Mutations in a minibinder for a Salinivibrio UPF0102 protein

The target is the UPF0102 protein SAMN05444724_1879 from Salinivibrio.

Target sequence: MKQPQPRATGQAYEAQACHYLIRHGLAVLDKNAHSRRGEIDLVMQDGSCLVFVEVRFRRGQGFGGAAASITATKQRRLILAAERWMQCHGVKSTQTEFRFDAVTFEGSVEAVNWIQNIVQG

Starting binder sequence: DPEDELLRALMAYFRENEPEYRERYGPIFGEDISDALLAYIAMLNFEAEKGIPPSSDVFERFLRLVR

Co-folded model of the target and the binder:
Amino acid sequence: MKQPQPRATGQAYEAQACHYLIRHGLAVLDKNAHSRRGEIDLVMQDGSCLVFVEVRFRRGQGFGGAAASITATKQRRLILAAERWMQCHGVKSTQTEFRFDAVTFEGSVEAVNWIQNIVQG
Amino acid sequence: DPEDELLRALMAYFRENEPEYRERYGPIFGEDISDALLAYIAMLNFEAEKGIPPSSDVFERFLRLVR
């Protein structure tokens, strides 16, 4: 059965990132968590640590690649979205270990790179 | 029927993992995690592992069976 045309590509990369992370022992808690202040692609659990994941895809070759595209502005939006997610789910951010990771793809779903702790304190 | 088979597989997955749910998700959500949230999390992990997203009908049927 042929797959649909590429306009669902972002969803395909998010699904592949999710699959990749569960093979590494994480569990999925939520997907496509969004609010008016920002969105989180995946919410995962690594043991007792809550992991907010940004999924990035870059089709062509370009300066800096997908990993280099996580800016300070994007990091702040991720932090705000994570705090809202925790509030909405009754998770106390002052009592819960959490971090921000990225899963990046360079040109294909097979070119995966998992970068932990993309937000520096 | 493909949707009945998928529902059975999702139910089997849920039952197989059910003994560990409170230990696994308790550190994040506390001990009083609802059956609805557990079912949602199970469905997400099933989809991620198997690569087959349950339809909304399959998920609603699943919820009724686990509540």

Every structure and binding outcome here comes from computation, and nothing has been measured.

Trial 1. Introducing p.Tyr25Asp/p.Ile28Met into the starting binder makes the modelled interaction much weaker. In the binder's first helix, Tyr25 originally rests against target Leu29, and Ile28 against target Gln45 and Leu50. The variant has no reliable placement, perhaps because a charged aspartate suits a leucine surface poorly and flexible methionine fits less snugly than branched isoleucine. The starting design remains the current lead.

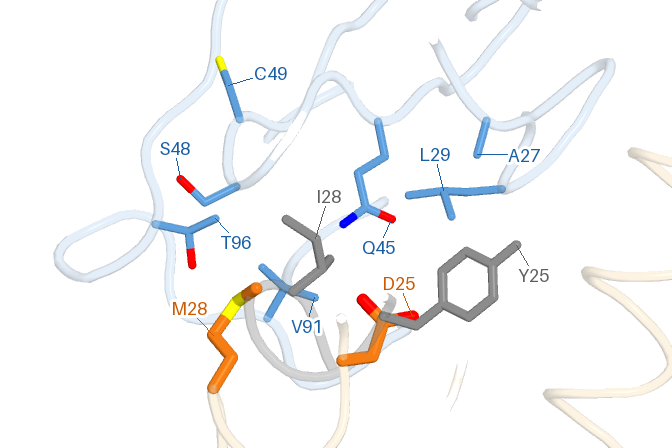
The p.Tyr25Asp/p.Ile28Met variant overlaid on the earlier pose near target Leu29, Gln45 and Val91, with old side chains gray, new ones orange and target residues blue. Each close-up shows one of several predicted models, with close polar atoms joined by dashes; the text goes by what most predictions agree on, which may be fewer bonds.

Trial 2. With p.Phe29Met/p.Glu47Arg, predicted affinity falls sharply. Binder Phe29, in the first helix, sits among target Leu29, Trp85, His89 and Val91, while Glu47, in the second, forms a salt bridge with target Lys31. Methionine lacks the ring for that largely hydrophobic patch, and arginine brings like charges together. Either could explain why no dependable complex emerges.

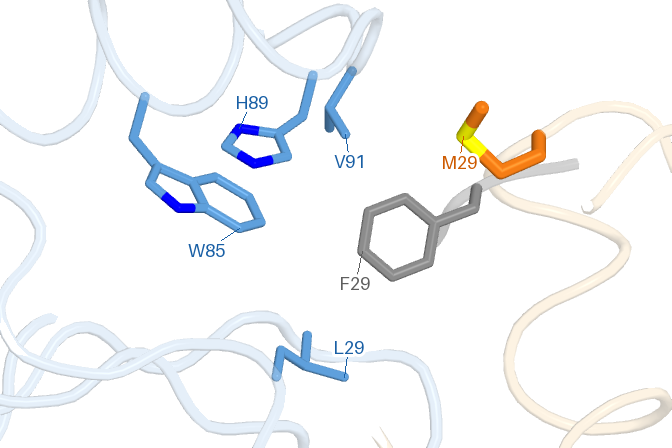
The p.Phe29Met mutation, superimposed on the earlier pose, with target Leu29, Trp85, His89 and Val91.

Trial 3. The calculation strongly disfavors p.Tyr25Phe/p.Asn45Leu/p.Glu47Asp. Binder Asn45, in the second helix, lies against target Ala27 and Val28 and hydrogen-bonds to the Val28 backbone, which a leucine side chain cannot do. Aspartate keeps the charge of Glu47 but may fall short of target Lys31, while phenylalanine retains the ring beside target Leu29. The variant's position is too uncertain to separate these effects.

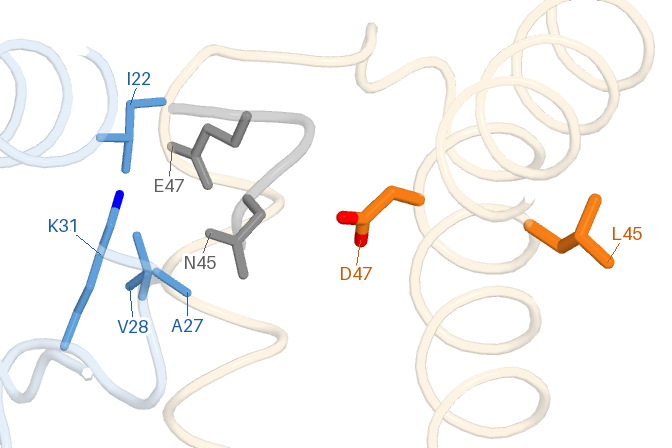
The p.Asn45Leu and p.Glu47Asp mutations, laid onto the earlier pose, with target Ala27, Val28 and Lys31.

Trial 4. The p.Asp32Gly/p.Asp35Leu/p.Pro54Val variant is predicted to bind far more weakly. Binder Asp32 and Pro54 lie in loops and Asp35 in the second helix, and none touches the target consistently. The contacts therefore do not explain the loss of a credible pose, although a change in the binder's own shape is possible.

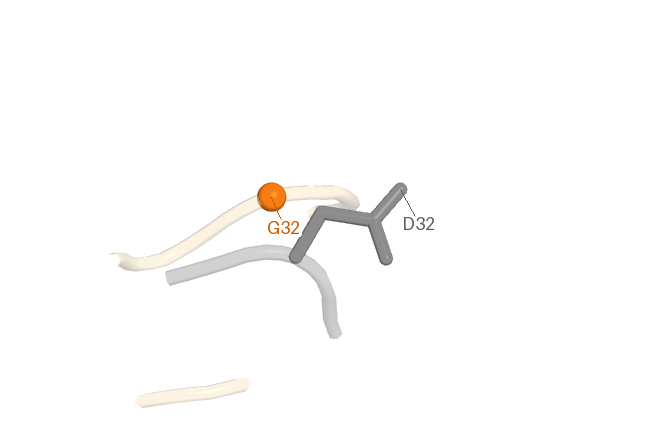
The p.Asp32Gly mutation, overlaid on the earlier pose, with no target residue near enough to draw.

Trial 5. After p.Ile28Arg/p.Leu44Ile/p.Glu49Asn, the modelled interaction gets much weaker and the binder has no well-defined position. Arginine puts a charge where binder Ile28 meets target Gln45 and Leu50. In the second helix, Leu44 spans target Val28, Asp30 and Lys31, and isoleucine's earlier branching may spoil that fit. Asparagine also shortens the side chain at 49, which lies against target Ile22.

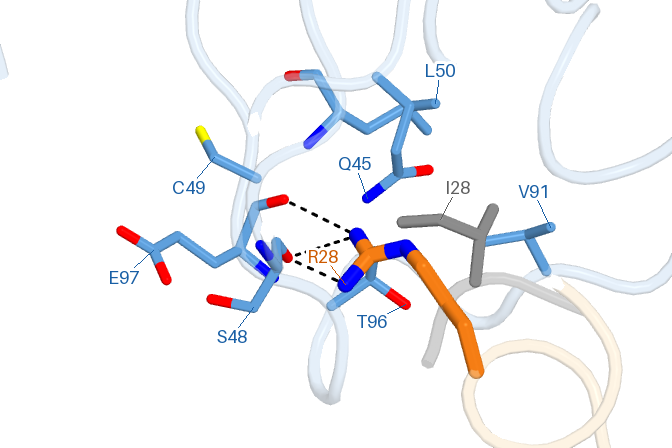
The p.Ile28Arg mutation with target Gln45, Leu50, Val91 and Glu97.

Trial 6. Predicted affinity drops steeply for p.Phe29Lys/p.Ile41Val/p.Glu49Gly, which cannot be placed with confidence. Lysine replaces the binder's ring beside target Trp85 and Val91 with a charge that is costly to bury. Valine trims second-helix Ile41, which touches target Leu29, and glycine removes the side chain next to target Ile22. The combined loss of nonpolar contact is a plausible cause.

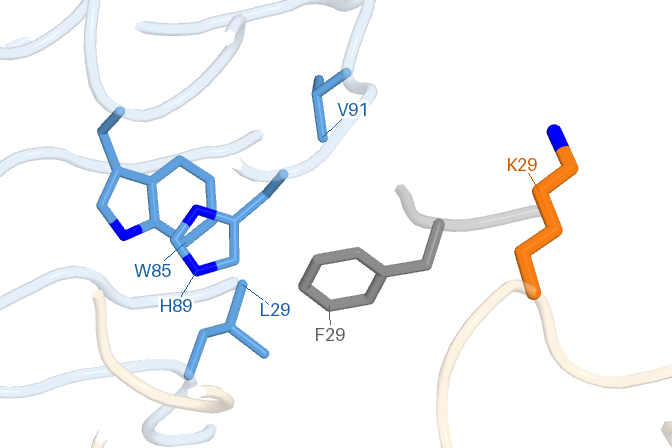
The p.Phe29Lys mutation, superimposed on the earlier pose, with target Leu29, Trp85, His89 and Val91.

Trial 7. With p.Gly51Phe/p.Ser56Glu/p.Glu60Arg, predicted affinity rises. Binder Gly51, in the loop after the second helix, has no lasting target contact, whereas Phe51 lies against Ala15, Gln16 and His19 on a target helix. Positions 56 and 60, in the third helix, make no regular contact before or after. The ring covering additional surface is the likeliest explanation, though it is not tested alone. All three mutations are carried forward in the current lead.

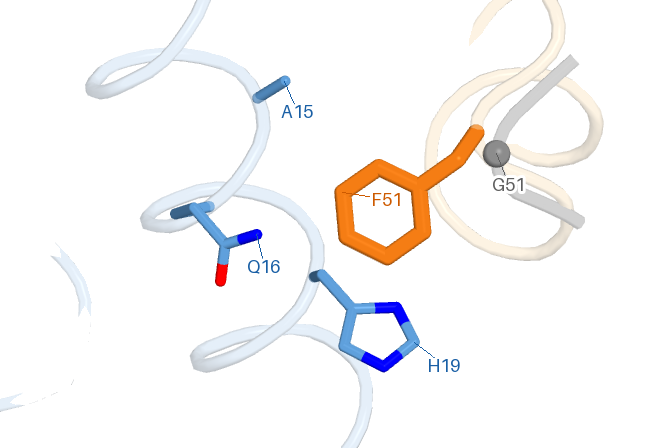
The p.Gly51Phe mutation with target Ala15, Gln16 and His19.

Trial 8. The p.Ile41Pro/p.Phe51Leu pair is strongly disfavored by the calculation, and no trustworthy pose results. Proline lacks the backbone NH that a helix needs, so it may distort the binder's second helix where Ile41 meets target Leu29. Leucine also offers less flat surface than phenylalanine to target Ala15, Gln16 and His19.

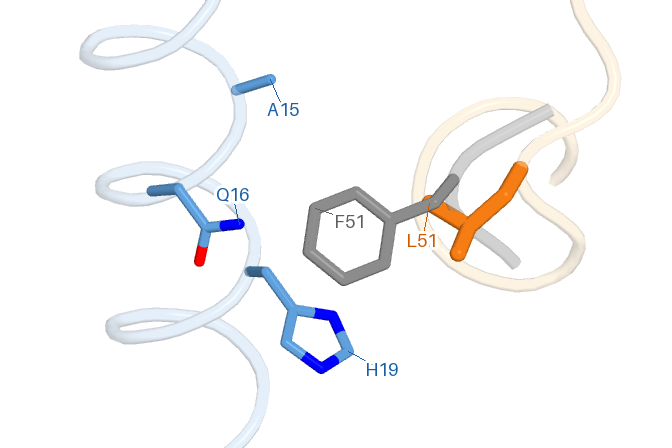
The p.Phe51Leu mutation with target Ala15, Gln16 and His19.

Trial 9. Combining p.Leu44Met/p.Asn45His/p.Ala48Gly greatly weakens the modelled interaction and leaves the binder's placement unresolved. Methionine changes the shape that fits target Val28, Asp30 and Lys31, and histidine may not reproduce the hydrogen bond from binder Asn45 to the target Val28 backbone. Binder Ala48 nestles against target Cys18 and Ile22, with a backbone hydrogen bond to His19. Glycine removes its methyl group and tends to loosen a helix.

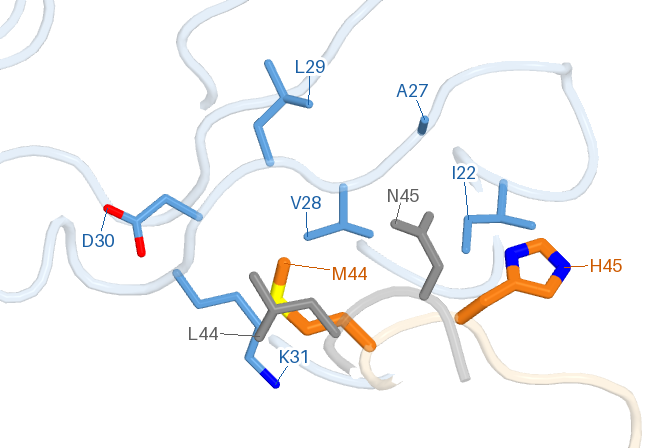
The p.Leu44Met and p.Asn45His mutations, laid onto the earlier pose, with target Val28, Asp30 and Lys31.

Trial 10. The p.Pro27Ala/p.Ile28Leu/p.Phe51Leu variant is predicted to bind more weakly. Alanine loses the contact of binder Pro27 with target Ser48, and Leu28 meets target Val91 instead of Gln45, Ser48 and Leu50. Binder Leu51 keeps only target His19 among the ring's partners. Elsewhere, binder Arg24 loses its backbone hydrogen bond to target Gln45, and binder Phe29 parts from target Leu29. Even conservative replacements, taken together, appear to unseat the first helix.

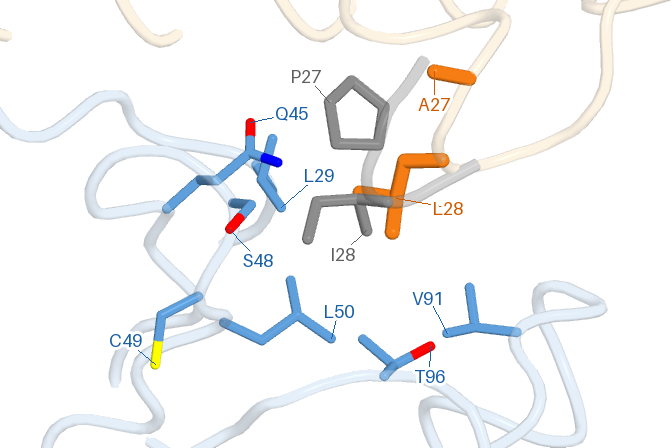
The p.Ile28Leu and p.Pro27Ala mutations with target Gln45, Ser48, Leu50 and Val91.

Trial 11. For p.Ala48Val/p.Phe51Gln, predicted affinity falls a long way. Binder Val48 touches target Cys18, His19 and Ile22 but lacks the backbone hydrogen bond to His19 seen with alanine. Binder Gln51 only grazes His19 and leaves target Ala15 and Gln16. Extra bulk at 48 may displace the backbone, while the polar amide seems a poor substitute for the ring.

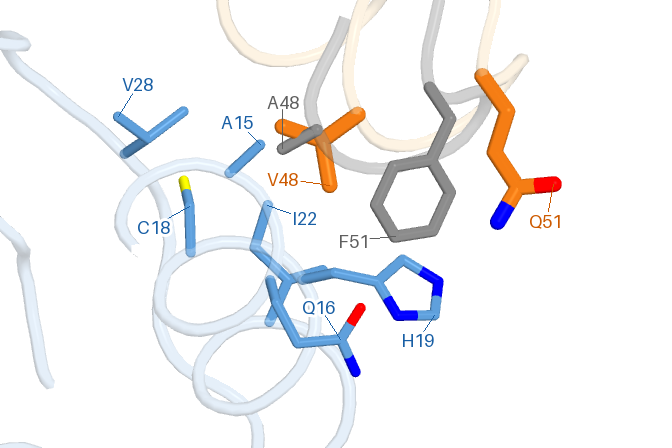
The p.Ala48Val and p.Phe51Gln mutations with target Ala15, Gln16, Cys18, His19 and Ile22.

Trial 12. The calculation heavily disfavors p.Ile28Ala/p.Tyr40Phe/p.Leu44Tyr and finds no convincing pose. Alanine is probably too small to fill the place of binder Ile28 beside target Gln45, Ser48 and Leu50. Binder Tyr40, in the second helix, leans on target Asp30 and hydrogen-bonds to it, and phenylalanine lacks the hydroxyl for that bond. Tyrosine at 44 may crowd target Val28, Asp30 and Lys31.

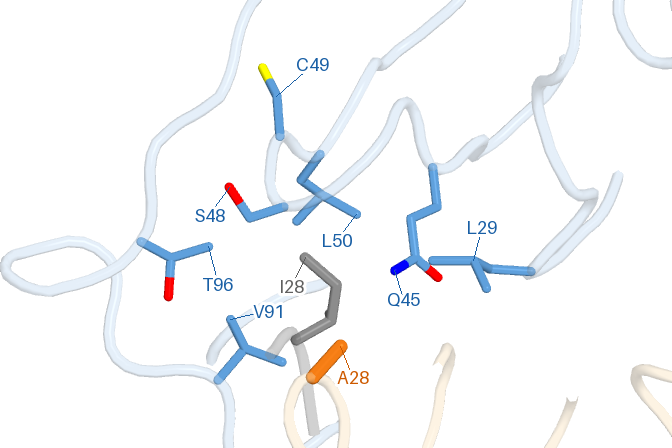
The p.Ile28Ala mutation, overlaid on the earlier pose, with target Gln45, Ser48 and Leu50.

Trial 13. The modelled interaction becomes far weaker with p.Leu44Trp/p.Glu49Asn, and the binding position is uncertain. Tryptophan is much larger than the binder leucine that fits against target Val28, Asp30 and Lys31, so crowding is plausible. However, shortening binder Glu49 beside target Ile22 also occurs in trial 5 and may share the responsibility.

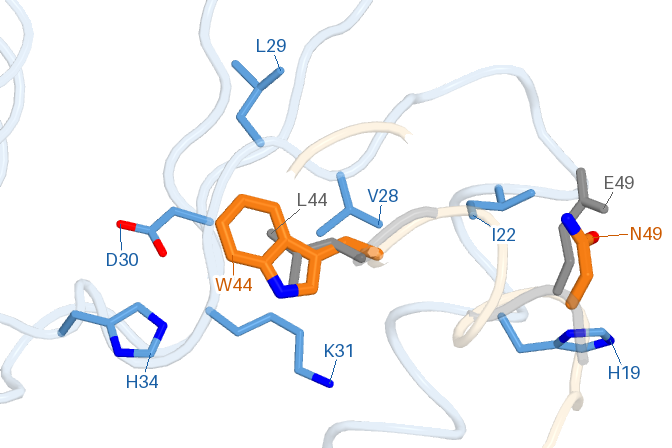
The p.Leu44Trp and p.Glu49Asn mutations, superimposed on the earlier pose, with target Ile22, Val28, Asp30 and Lys31.

Trial 14. The p.Leu6Ile/p.Leu37Arg variant is predicted to bind more tightly. Binder position 6, in the first helix, has no consistent target contact with either residue. In the second helix, Arg37 just brushes target His89, where leucine has no regular partner, and binder Tyr25 gains a contact with target Ala27. These small changes hint at better seating but do not fully explain the gain. Both mutations join the current lead.

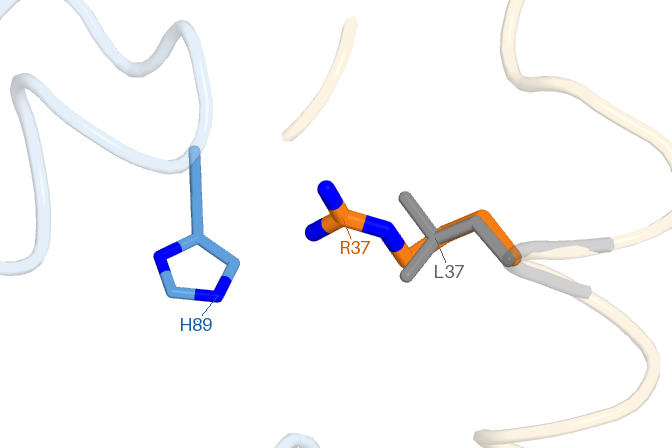
The p.Leu37Arg mutation with target His89.

Trial 15. Predicted affinity is essentially unchanged by p.Asp32Ser/p.Pro54Val. Neither binder loop position makes a lasting target contact before or after. Since Val54 is tolerated here, the result of trial 4 more likely involves Gly32 or Leu35, although the surrounding sequence has since changed. The current lead is retained.

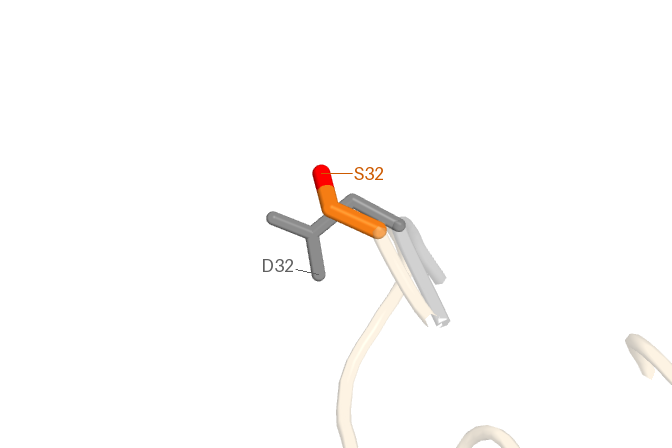
The p.Asp32Ser mutation, with no target residue close enough to show.

Trial 16. With p.Leu44Ala/p.Glu47Lys, the binder is predicted to bind much more weakly and has no reliable pose. Alanine removes most of the side chain covering target Val28, Asp30 and Lys31, and lysine replaces the salt bridge to Lys31 with likely repulsion. Smaller, larger and similarly sized residues at binder position 44 have all accompanied large losses, suggesting a need for leucine's shape, though none is tested alone.

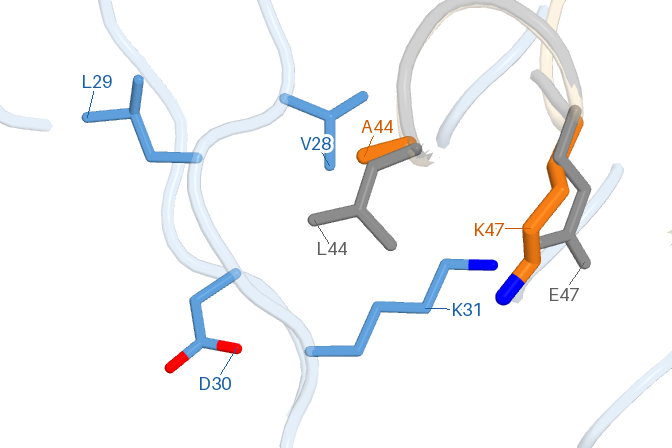
The p.Leu44Ala and p.Glu47Lys mutations, laid onto the earlier pose, with target Val28, Asp30 and Lys31.

Trial 17. The p.Asn45Leu/p.Ala48Ser/p.Phe51Met combination sharply lowers predicted affinity. Leucine again cannot supply the side-chain hydrogen bond to the target Val28 backbone. Serine brings a hydroxyl to nonpolar target Cys18 and Ile22, and methionine removes the ring beside target Ala15, Gln16 and His19. Any of these could contribute to the absence of a dependable complex.

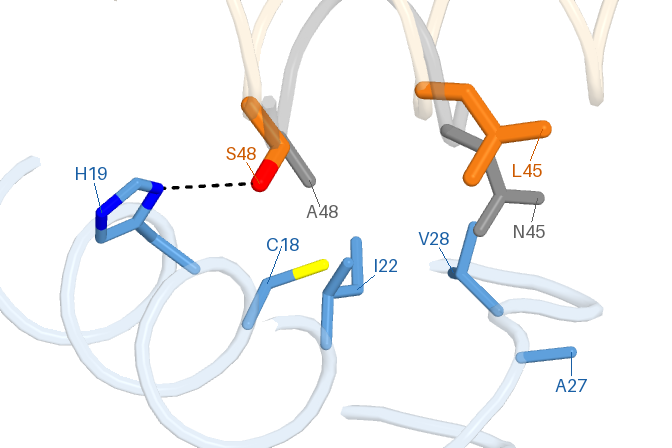
The p.Ala48Ser and p.Asn45Leu mutations with target Cys18, His19, Ile22, Ala27 and Val28.

Trial 18. The p.Tyr40Lys/p.Ala48Tyr pair is strongly disfavored by the calculation. Binder Lys40 forms a salt bridge with target Asp30 in place of tyrosine's hydrogen bond and close fit. Binder Tyr48 keeps the backbone hydrogen bond to target His19 and the contact with Cys18, leaves Ile22, and reaches Ala15 and Lys31, hydrogen-bonding to the latter. These attractive-looking contacts do not explain the loss, and show that new polar bonds need not improve a prediction.

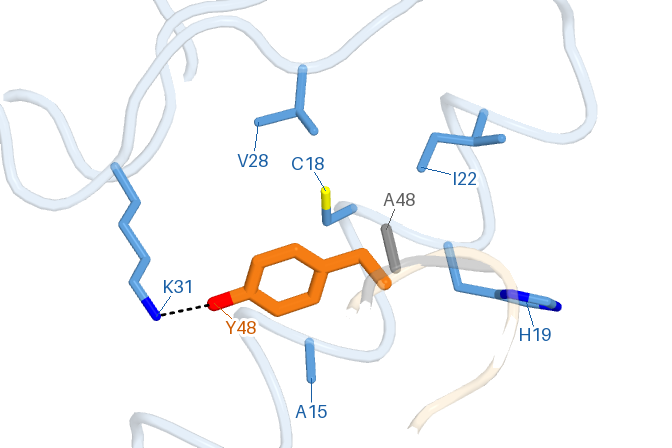
The p.Ala48Tyr mutation with target Ala15, Cys18, His19, Ile22 and Lys31.

Trial 19. The modelled interaction stays about the same with p.Tyr25Phe/p.Arg67Gln. Binder Phe25 keeps tyrosine's contacts with target Ala27 and Leu29 and adds Gln45, with which binder Arg24 gains a hydrogen bond and closer contact. Terminal position 67 has no regular target contact in either form. The hydroxyl at 25 thus seems dispensable, which points to the other mutations in trial 3. The current lead is kept.

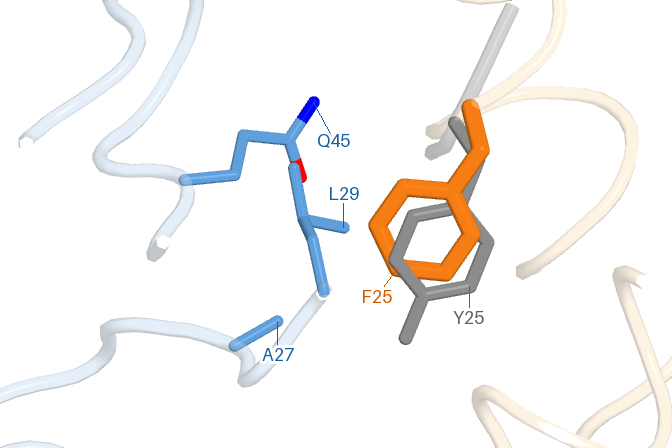
The p.Tyr25Phe mutation with target Ala27, Leu29 and Gln45.

The best design overall comes from trial 14 and carries p.Leu6Ile/p.Leu37Arg/p.Gly51Phe/p.Ser56Glu/p.Glu60Arg. Its interface is modelled with confidence, and it is predicted to bind more tightly than the starting binder.

Final binder sequence: DPEDEILRALMAYFRENEPEYRERYGPIFGEDISDARLAYIAMLNFEAEKFIPPSEDVFRRFLRLVR

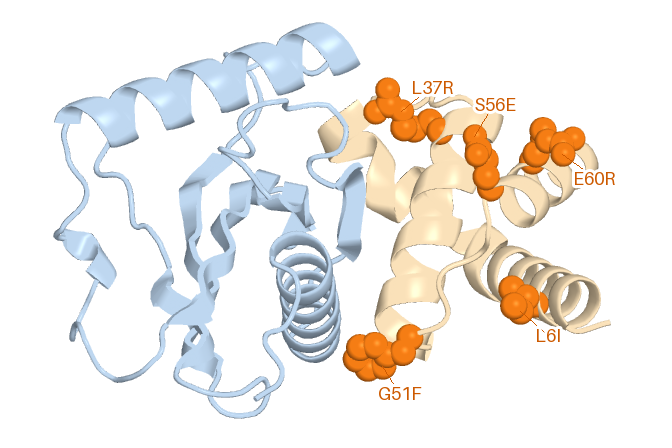
The whole final complex, with the target pale blue, the binder pale orange and side chains that differ from the start as orange spheres.

For this target, the predictions favor a binder that lays two helices across the strand from Ala27 to Lys31 and its surroundings. In the binder's first helix, they favor an aromatic ring at 25 against target Ala27 and Leu29, isoleucine at 28 against target Gln45 and Leu50, and phenylalanine at 29 against target Leu29, Trp85 and Val91. The backbone of binder Arg24 adds a hydrogen bond to target Gln45.

In the binder's second helix, the favored residues are Tyr40 to hydrogen-bond with target Asp30, Ile41 to cover target Leu29, and Leu44 to span target Val28, Asp30 and Lys31. Binder Asn45 supplies an amide for the target Val28 backbone, Glu47 a long acidic side chain for target Lys31, and Ala48 a small nonpolar one for target Cys18 and Ile22. Beyond the helix, phenylalanine at 51 extends the interface to target Ala15, Gln16 and His19.

The predictions disfavor variants with charges at binder positions 25, 28 or 29, a positive charge at 47, proline at 41, altered shapes at 44 or 48, or nonaromatic replacements for Phe51. Because every trial combines mutations, these preferences are inferences from groups of changes.